# Mutations in a minibinder against a DUF3833 protein

The target was a bacterial DUF3833 domain-containing protein.

Target sequence: MQAIVPSWTFFPISNETKGWGIVQDRAGRLTRQFVVTIDGAIDPTGQLTLSEQFHWHDGEQSTRTWVIRSPSQNLYEGKAGDVVGTAFGQAAGNALSWKYVLLLEVEGRKWKVDLDDWMFLQPDEVLINRTKLSKFGFHLGDVTIVFNKQRKE

Starting binder sequence: PPFFDFGLLAAAIASAEAEDPRTVRLLLESYLDRADREDAEGRSNPSPAERAFVREIRVTLGR

Co-folded model of the target and the binder:
Amino acid sequence: MQAIVPSWTFFPISNETKGWGIVQDRAGRLTRQFVVTIDGAIDPTGQLTLSEQFHWHDGEQSTRTWVIRSPSQNLYEGKAGDVVGTAFGQAAGNALSWKYVLLLEVEGRKWKVDLDDWMFLQPDEVLINRTKLSKFGFHLGDVTIVFNKQRKE
Amino acid sequence: PPFFDFGLLAAAIASAEAEDPRTVRLLLESYLDRADREDAEGRSNPSPAERAFVREIRVTLGR
Repeated sequence: MQAIVPSWTFFPISNETKGWGIVQDRAGRLTRQFVVTIDGAIDPTGQLTLSEQFHWHDGEQSTRTWVIRSPSQNLYEGKAGDVVGTAFGQAAGNALSWKYVLLLEVEGRKWKVDLDDWMFLQPDEVLINRTKLSKFGFHLGDVTIVFNKQRKE
Repeated sequence: PPFFDFGLLAAAIASAEAEDPRTVRLLLESYLDRADREDAEGRSNPSPAERAFVREIRVTLGR
């Protein structure tokens, strides 16, 4: 039996997605805002590469690259340079859940932050994404992002 | 089915984690500020685990 191909269609080359995001602390106070653009490409083996460009409201820019595969239907695995081990994803209906650990350096000290990430596909190619950030079960804050597919001429 | 525009979903996977130590620093500052305020107001009752977590934040931030 051949490897299971995901039931989801990966983007062809040149499709772009834009996201508008906010970060709130655990009391719900706005901490930061950003815009992100994402380009995706699928290689012949079905592996998805996502290239992200972040533009923070304070003028800072950053990038991240994810490499994602689907080992079986509705299951996903991803790797990125700042992710510890493997991110695991599970899809059902209009929902996708990701869980992973992000390794960051804060004031010269390494921090592993737990991410519990949920995405909900909406009509009109809108995607709502909410991520809870925690450490040792203690809530640090939330990231909310709304995505929409960008039209190309 | 129309609920599975996976390209949008795949794109969103990557954006939940802006690699940004400054964001985490700000969230840690906010956590500590709230903990200090509640302690000063006599409403603090942290578990031993939360006390240890707050100490880690203080060491990290130099506070």

All structures and binding outcomes described here were computed, not measured.

## P2L and E50R

P2L with E50R was likely a setback, and the starting binder remained the parent. Neither residue at binder position 2 engaged the target steadily. R50 lay against target F138, as the glutamate had, but brought a positive charge near target R26. Repulsion was a plausible cause, although E50R was not tested alone.

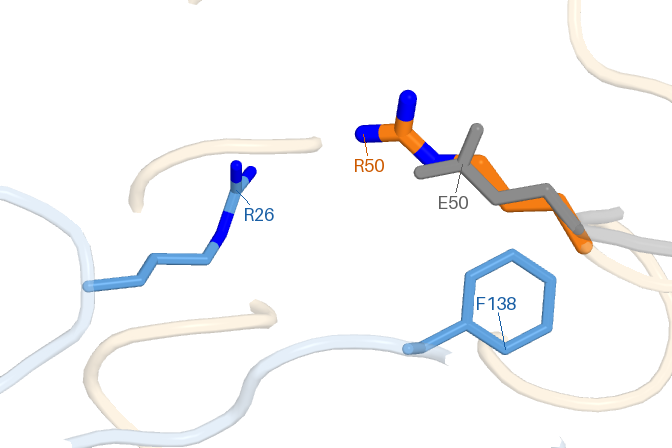
E50R beside target R26 and F138, with the old side chain gray, the new one orange and target residues blue. In every panel, a dashed line is a polar contact in that particular model; the text goes by what most predictions agree on, which may be fewer bonds.

## F3L, F6Y and P46M

Once F3L, F6Y and P46M were made, the predicted interaction was strengthened, and this mutant became the parent. L3 and M46 made no lasting contacts, and position 6 left target L48 to graze W8 and T9. Elsewhere, target R26 gained a hydrogen bond from binder Y31 and a salt bridge from binder E50. These may have helped, but the mutated residues' own contacts did not explain the gain.

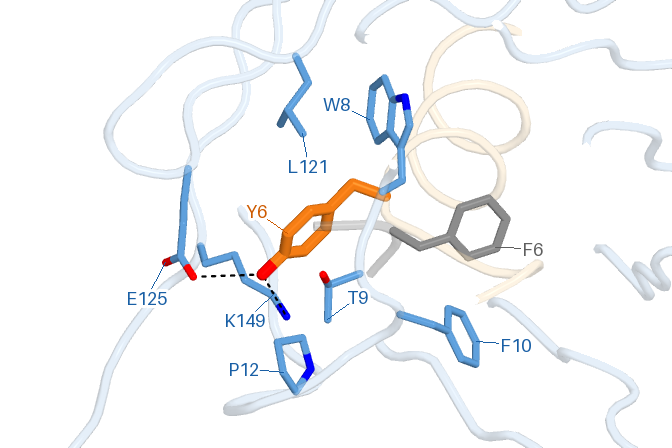
F6Y with target residues including W8, T9 and F10.

## G7I

The G7I mutant was predicted to lose much of its affinity and was discarded. The glycine had no stable target contact, yet the mutant could not be placed reliably. A branched side chain may have crowded the interface or disturbed the binder's first helix.

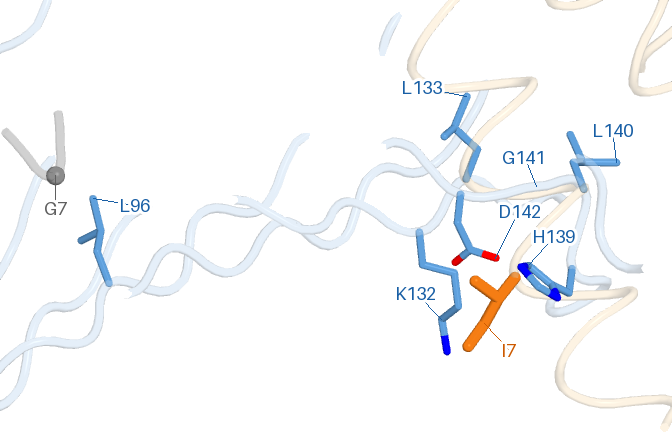
G7I overlaid on the parent's pose, with target L96, L133 and L140.

## S15D

S15D was likely a large setback and was not kept. The serine had lightly touched target W66, Y100 and D117, whereas the mutant had no dependable binding geometry. A carboxylate may have been costly to bury among aromatic and acidic neighbours.

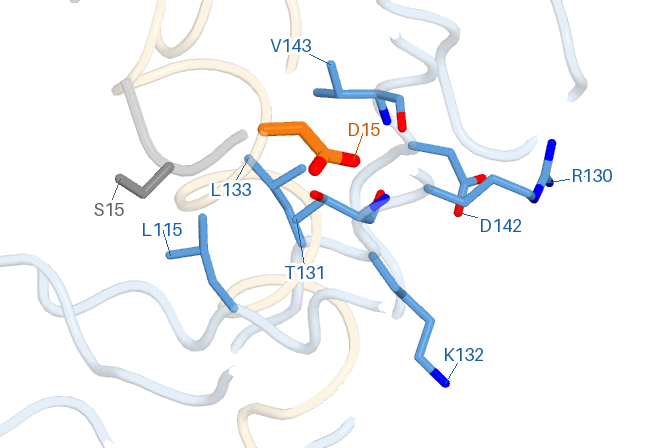
S15D overlaid on the parent's pose, with target T131, D142 and V143.

## L8S and E19A

With L8S and E19A in place, the modelled interaction was stronger, and both were carried forward. Position 8 made only glancing contacts before and after, while position 19 moved from target L102 to L133. Binder F4 also settled against target A91 and L96, and binder L9 against target I68. Removing a charge from among leucines may have helped, though neither mutation was isolated.

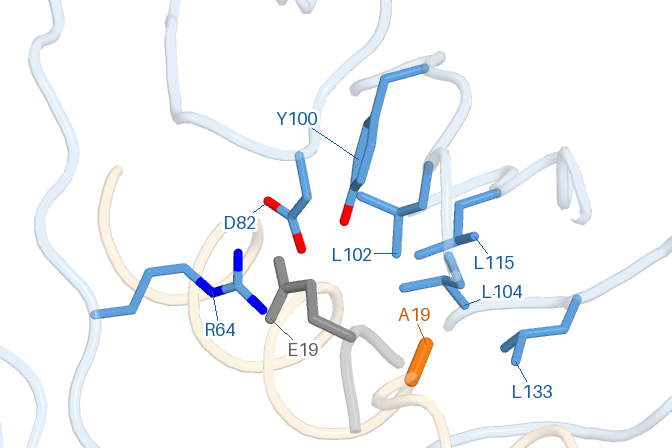
E19A among target L102, L104, L115 and L133.

## A11Q, E17D and E50M

The mutant carrying A11Q, E17D and E50M lost predicted affinity, so the parent stood. Q11 kept target F147 but exchanged M119 for F11 and T17. The shorter D17 gave up hydrogen bonds to target S62 and T63 for one to W66 and a salt bridge with R64. Target R26 lost both its salt bridge to binder position 50 and its hydrogen bond to binder Y31, which may have outweighed the new contacts.

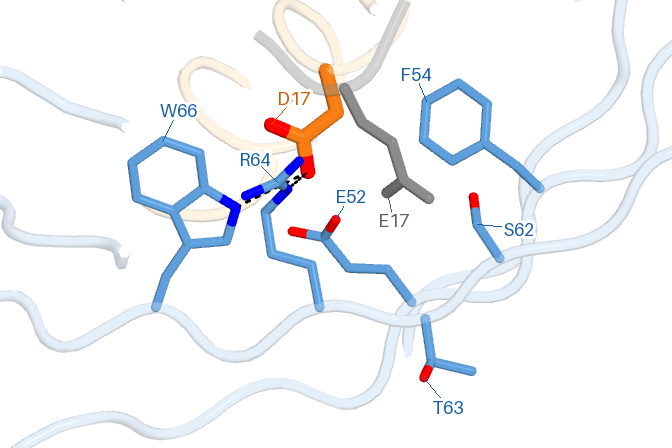
E17D with target S62, T63, R64 and W66.

## D5E and R22K

D5E with R22K was likely a wash, and neither was retained. Position 5 went from brushing target F10 and I13 to resting on Y76. K22 kept the arginine's salt bridge to target E60 and added one to D58, but remained near the positive R32. Conserving both charges probably limited the effect.

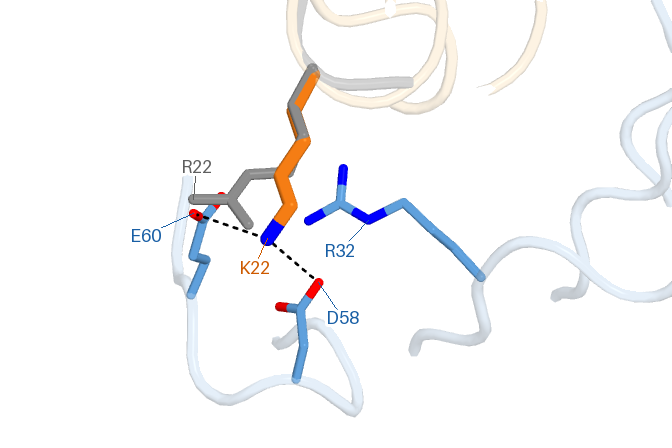
R22K with target R32, D58 and E60.

## F4W and Y6F

After F4W and Y6F, the computed interaction was preserved as in the parent, which stayed in place. The larger W4 lay on target L121 instead of A91 and L96. F6 kept most of the neighbours Y6 had in this parent, including target I13, L48 and L50, suggesting that the hydroxyl mattered little.

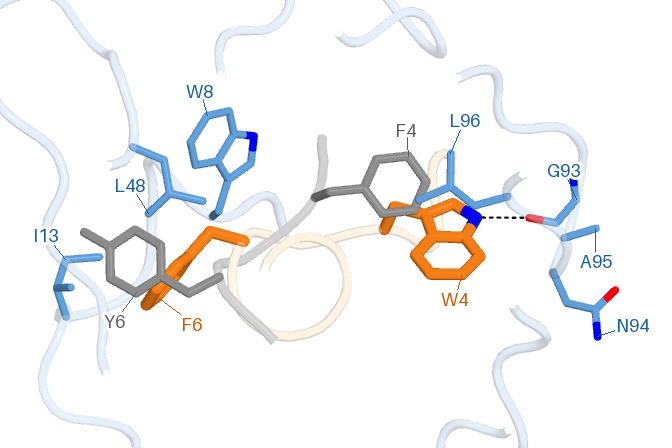
F4W and Y6F with target I13, L48 and L96.

## P1I

The P1I mutant kept its predicted affinity and was not adopted. The proline had no persistent partner, and isoleucine only skimmed target G46, so the binder's N-terminus apparently offered little opportunity for hydrophobic burial.

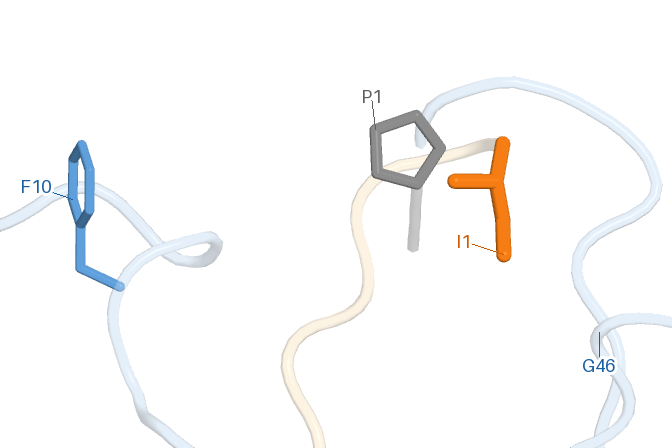
P1I with target F10 and G46.

## D5N, I13L and L28Q

Together, D5N, I13L and L28Q were likely a severe setback, and the mutant was dropped. In the parent, D5 had scarcely met the target, I13 had touched target L50, E52, W66 and I68, and L28 had lain against target W111 and L140. The mutant gave no trustworthy pose for comparison. A polar glutamine on that last hydrophobic patch was one possible cause.

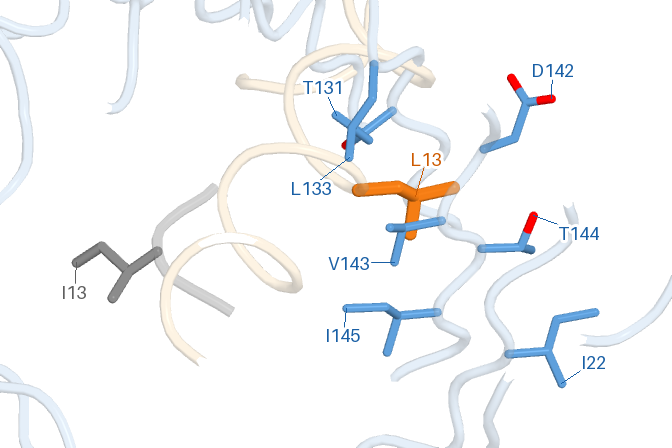
I13L overlaid on the parent's pose, with target T131, V143 and I145.

## A18M and T60N

Once A18M and T60N were made, the predicted interaction was badly undermined, and both were set aside. A18 had sat among target F34, F54, W56 and V143, and methionine additionally reached V23 and I145. N60 kept the hydrogen bond to target W111 but lost the threonine's contact with V106. Binder F4 and E17 also lost contacts, so added bulk at 18 may have displaced the first helix.

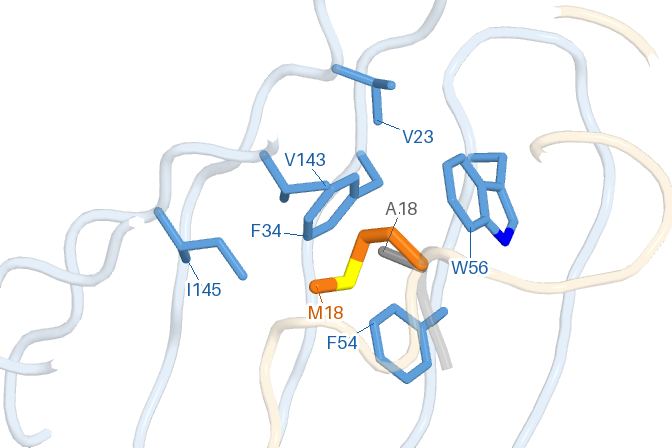
A18M among target F34, F54, W56 and V143.

## L9F and R25K

The mutant with L9F and R25K was expected to keep its affinity and did not replace the parent. F9 added target L96 and W98 to the leucine's partners, I68 and Y76, while K25 preserved the salt bridge to target E107. Both sites seemed to accept similar chemistry, with no net benefit from the extra contacts.

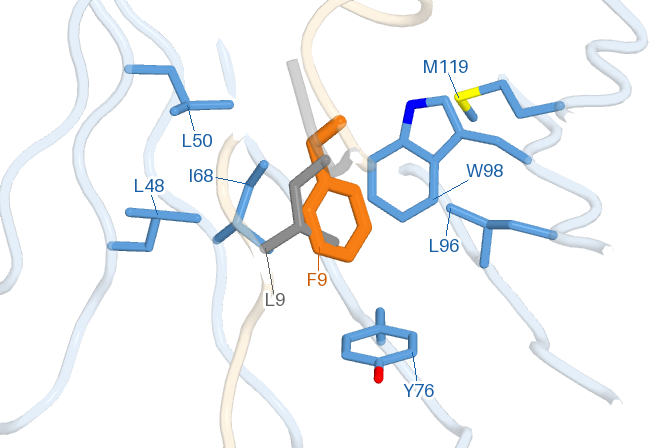
L9F with target I68, Y76, L96 and W98.

## A14R, A18M and F53Y

Combining A14R, A18M and F53Y was likely a major setback, leaving the parent unchanged. R14 formed a salt bridge with target E52 but lost the alanine's backbone hydrogen bond to it and its contact with F54. M18 again reached target I145, and Y53 lost the phenylalanine's contact with target L140. Crowding along the first helix was a reasonable inference, although the new hydroxyl at 53 could have contributed.

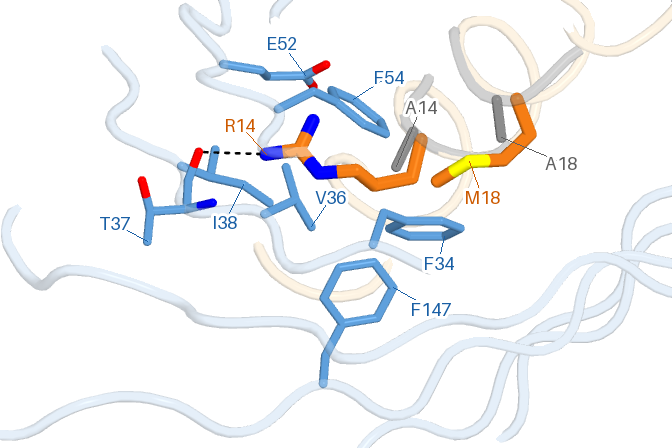
A14R and A18M with target F34, E52, F54 and F147.

## L3F, D5E and E56Q

With L3F, D5E and E56Q introduced, the modelled interaction matched that of the parent, which was retained. Position 3 still had no regular partner, E5 gained a backbone hydrogen bond with target Y76, and Q56 sat more loosely on target W111 than the glutamate had. These changes were probably minor or offsetting.

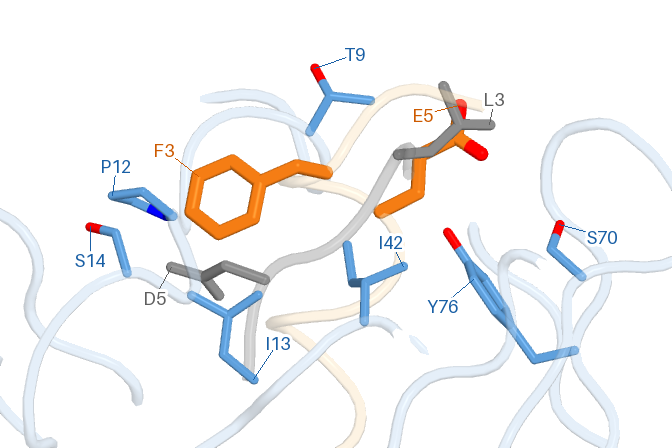
L3F and D5E with target P12, I13 and Y76, the parent overlaid on the mutant's pose.

## A18E and R34F

The mutant bearing A18E and R34F lost predicted affinity heavily and was rejected. F34 of the binder lay against target R26, removing a pairing of like charges. E18, however, put a carboxylate into the alanine's hydrophobic site among target F34, F54, W56 and V143. Burying that charge was the likelier cause, though it was not tested separately.

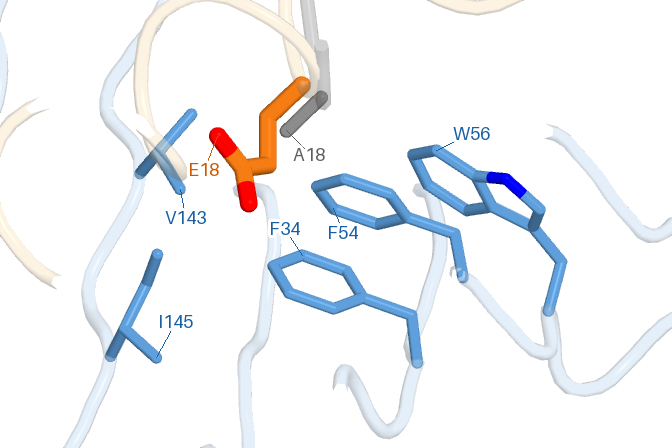
A18E among target F34, F54, W56 and V143.

## I13L

I13L alone was likely an improvement, and this mutant became the parent. Leucine left target L50 and E52, kept W66 and I68, reached W98 and Y100, and formed a backbone hydrogen bond with W66. Binder A18 meanwhile drew away from target F54 and W56. Leucine's shape and greater helix propensity may have suited this aromatic site. The result pointed to D5N, L28Q or the combination as the source of the earlier triple mutant's loss.

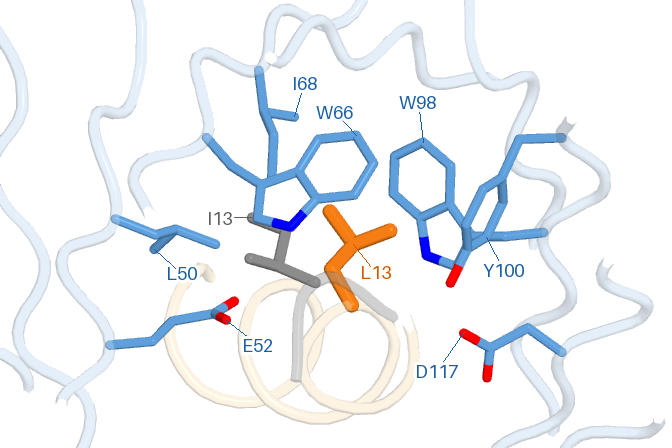
I13L with target W66, I68, W98 and Y100.

## F4D and I57Y

Once F4D and I57Y were made, the computed interaction was sharply weakened, and neither was kept. Binder F4 had covered target A91, N94, A95, L96 and M119, whereas aspartate merely brushed I42. Y57 maintained the contact with target W111 and added L140. Loss of the ring at position 4 therefore seemed the more probable cause.

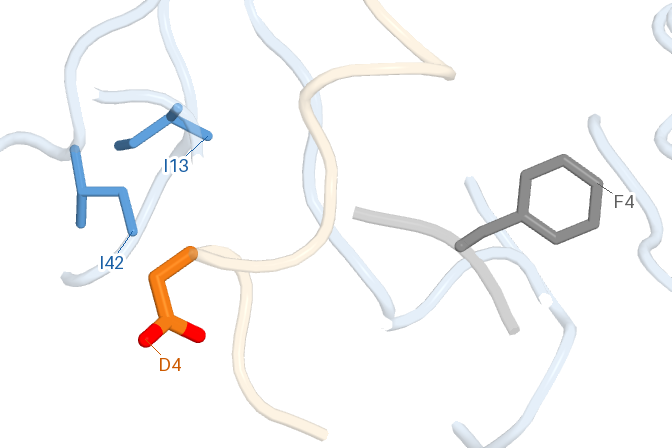
F4D with target I13 and I42, the parent overlaid on the mutant's pose.

## L13Q, E17R and A18F

The mutant with L13Q, E17R and A18F was predicted to lose affinity and was not carried forward. The binder shifted, and the polar Q13 left the leucine's aromatic site. R17 lost the hydrogen bond to target S62 and faced target R64 with a like charge where there had been a salt bridge. F18 met target L115 and L133 instead of F34 and V143. Any of these changes could have driven the shift.

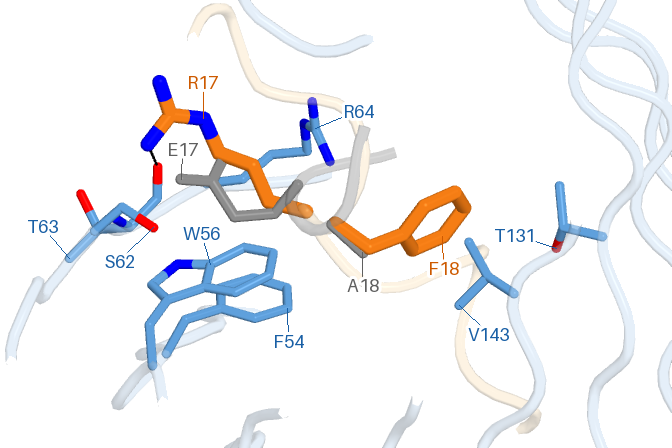
E17R and A18F with target F54, S62, R64 and V143.

## F3L, F6Y, L8S, I13L, E19A and P46M together

The best design overall carried these six mutations and was predicted to bind far better than the starting binder.

Final sequence: PPLFDYGSLAAALASAEAADPRTVRLLLESYLDRADREDAEGRSNMSPAERAFVREIRVTLGR

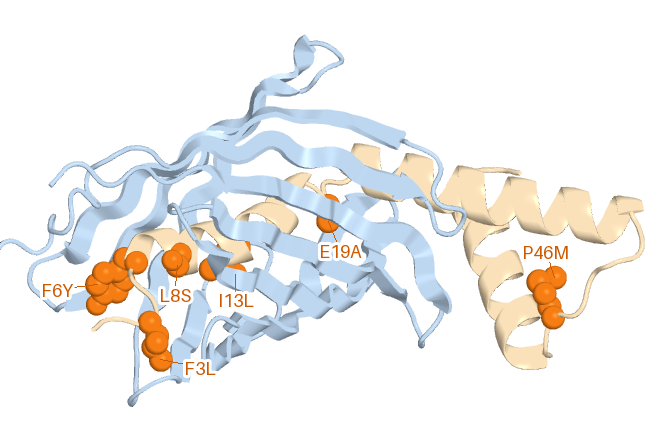
The whole final complex, with the target pale blue, the binder pale orange and side chains that differ from the start as orange spheres.

## What the predictions favored

In and just before the binder's first helix, the predictions favored hydrophobic side chains: an aromatic at 4 near target L96 and M119, tyrosine or phenylalanine at 6 near target L48, and leucine or phenylalanine at 9 near target I68 and Y76. Leucine at 13, against target W66, W98 and Y100, was the only gain traced to a single mutation. Small, uncharged residues appeared to suit binder positions 7, 8, 14, 15, 18 and 19.

The preferred models also paired binder E17 with target R64, binder E50 and Y31 with target R26, a basic residue at 22 with target D58 and E60, and another at 25 with target E107. Binder V24, L27, L28, F53, I57 and T60 covered the hydrophobic surface around target V106, W111 and L140, although none was varied alone.

The clearest changes to avoid were isoleucine at 7 and aspartate at 15. With less certainty, because the mutations came in groups, the predictions also disfavored enlarging binder A14 or A18, placing polar residues at 4, 13 or 28, and giving up the glutamates at 17 and 50.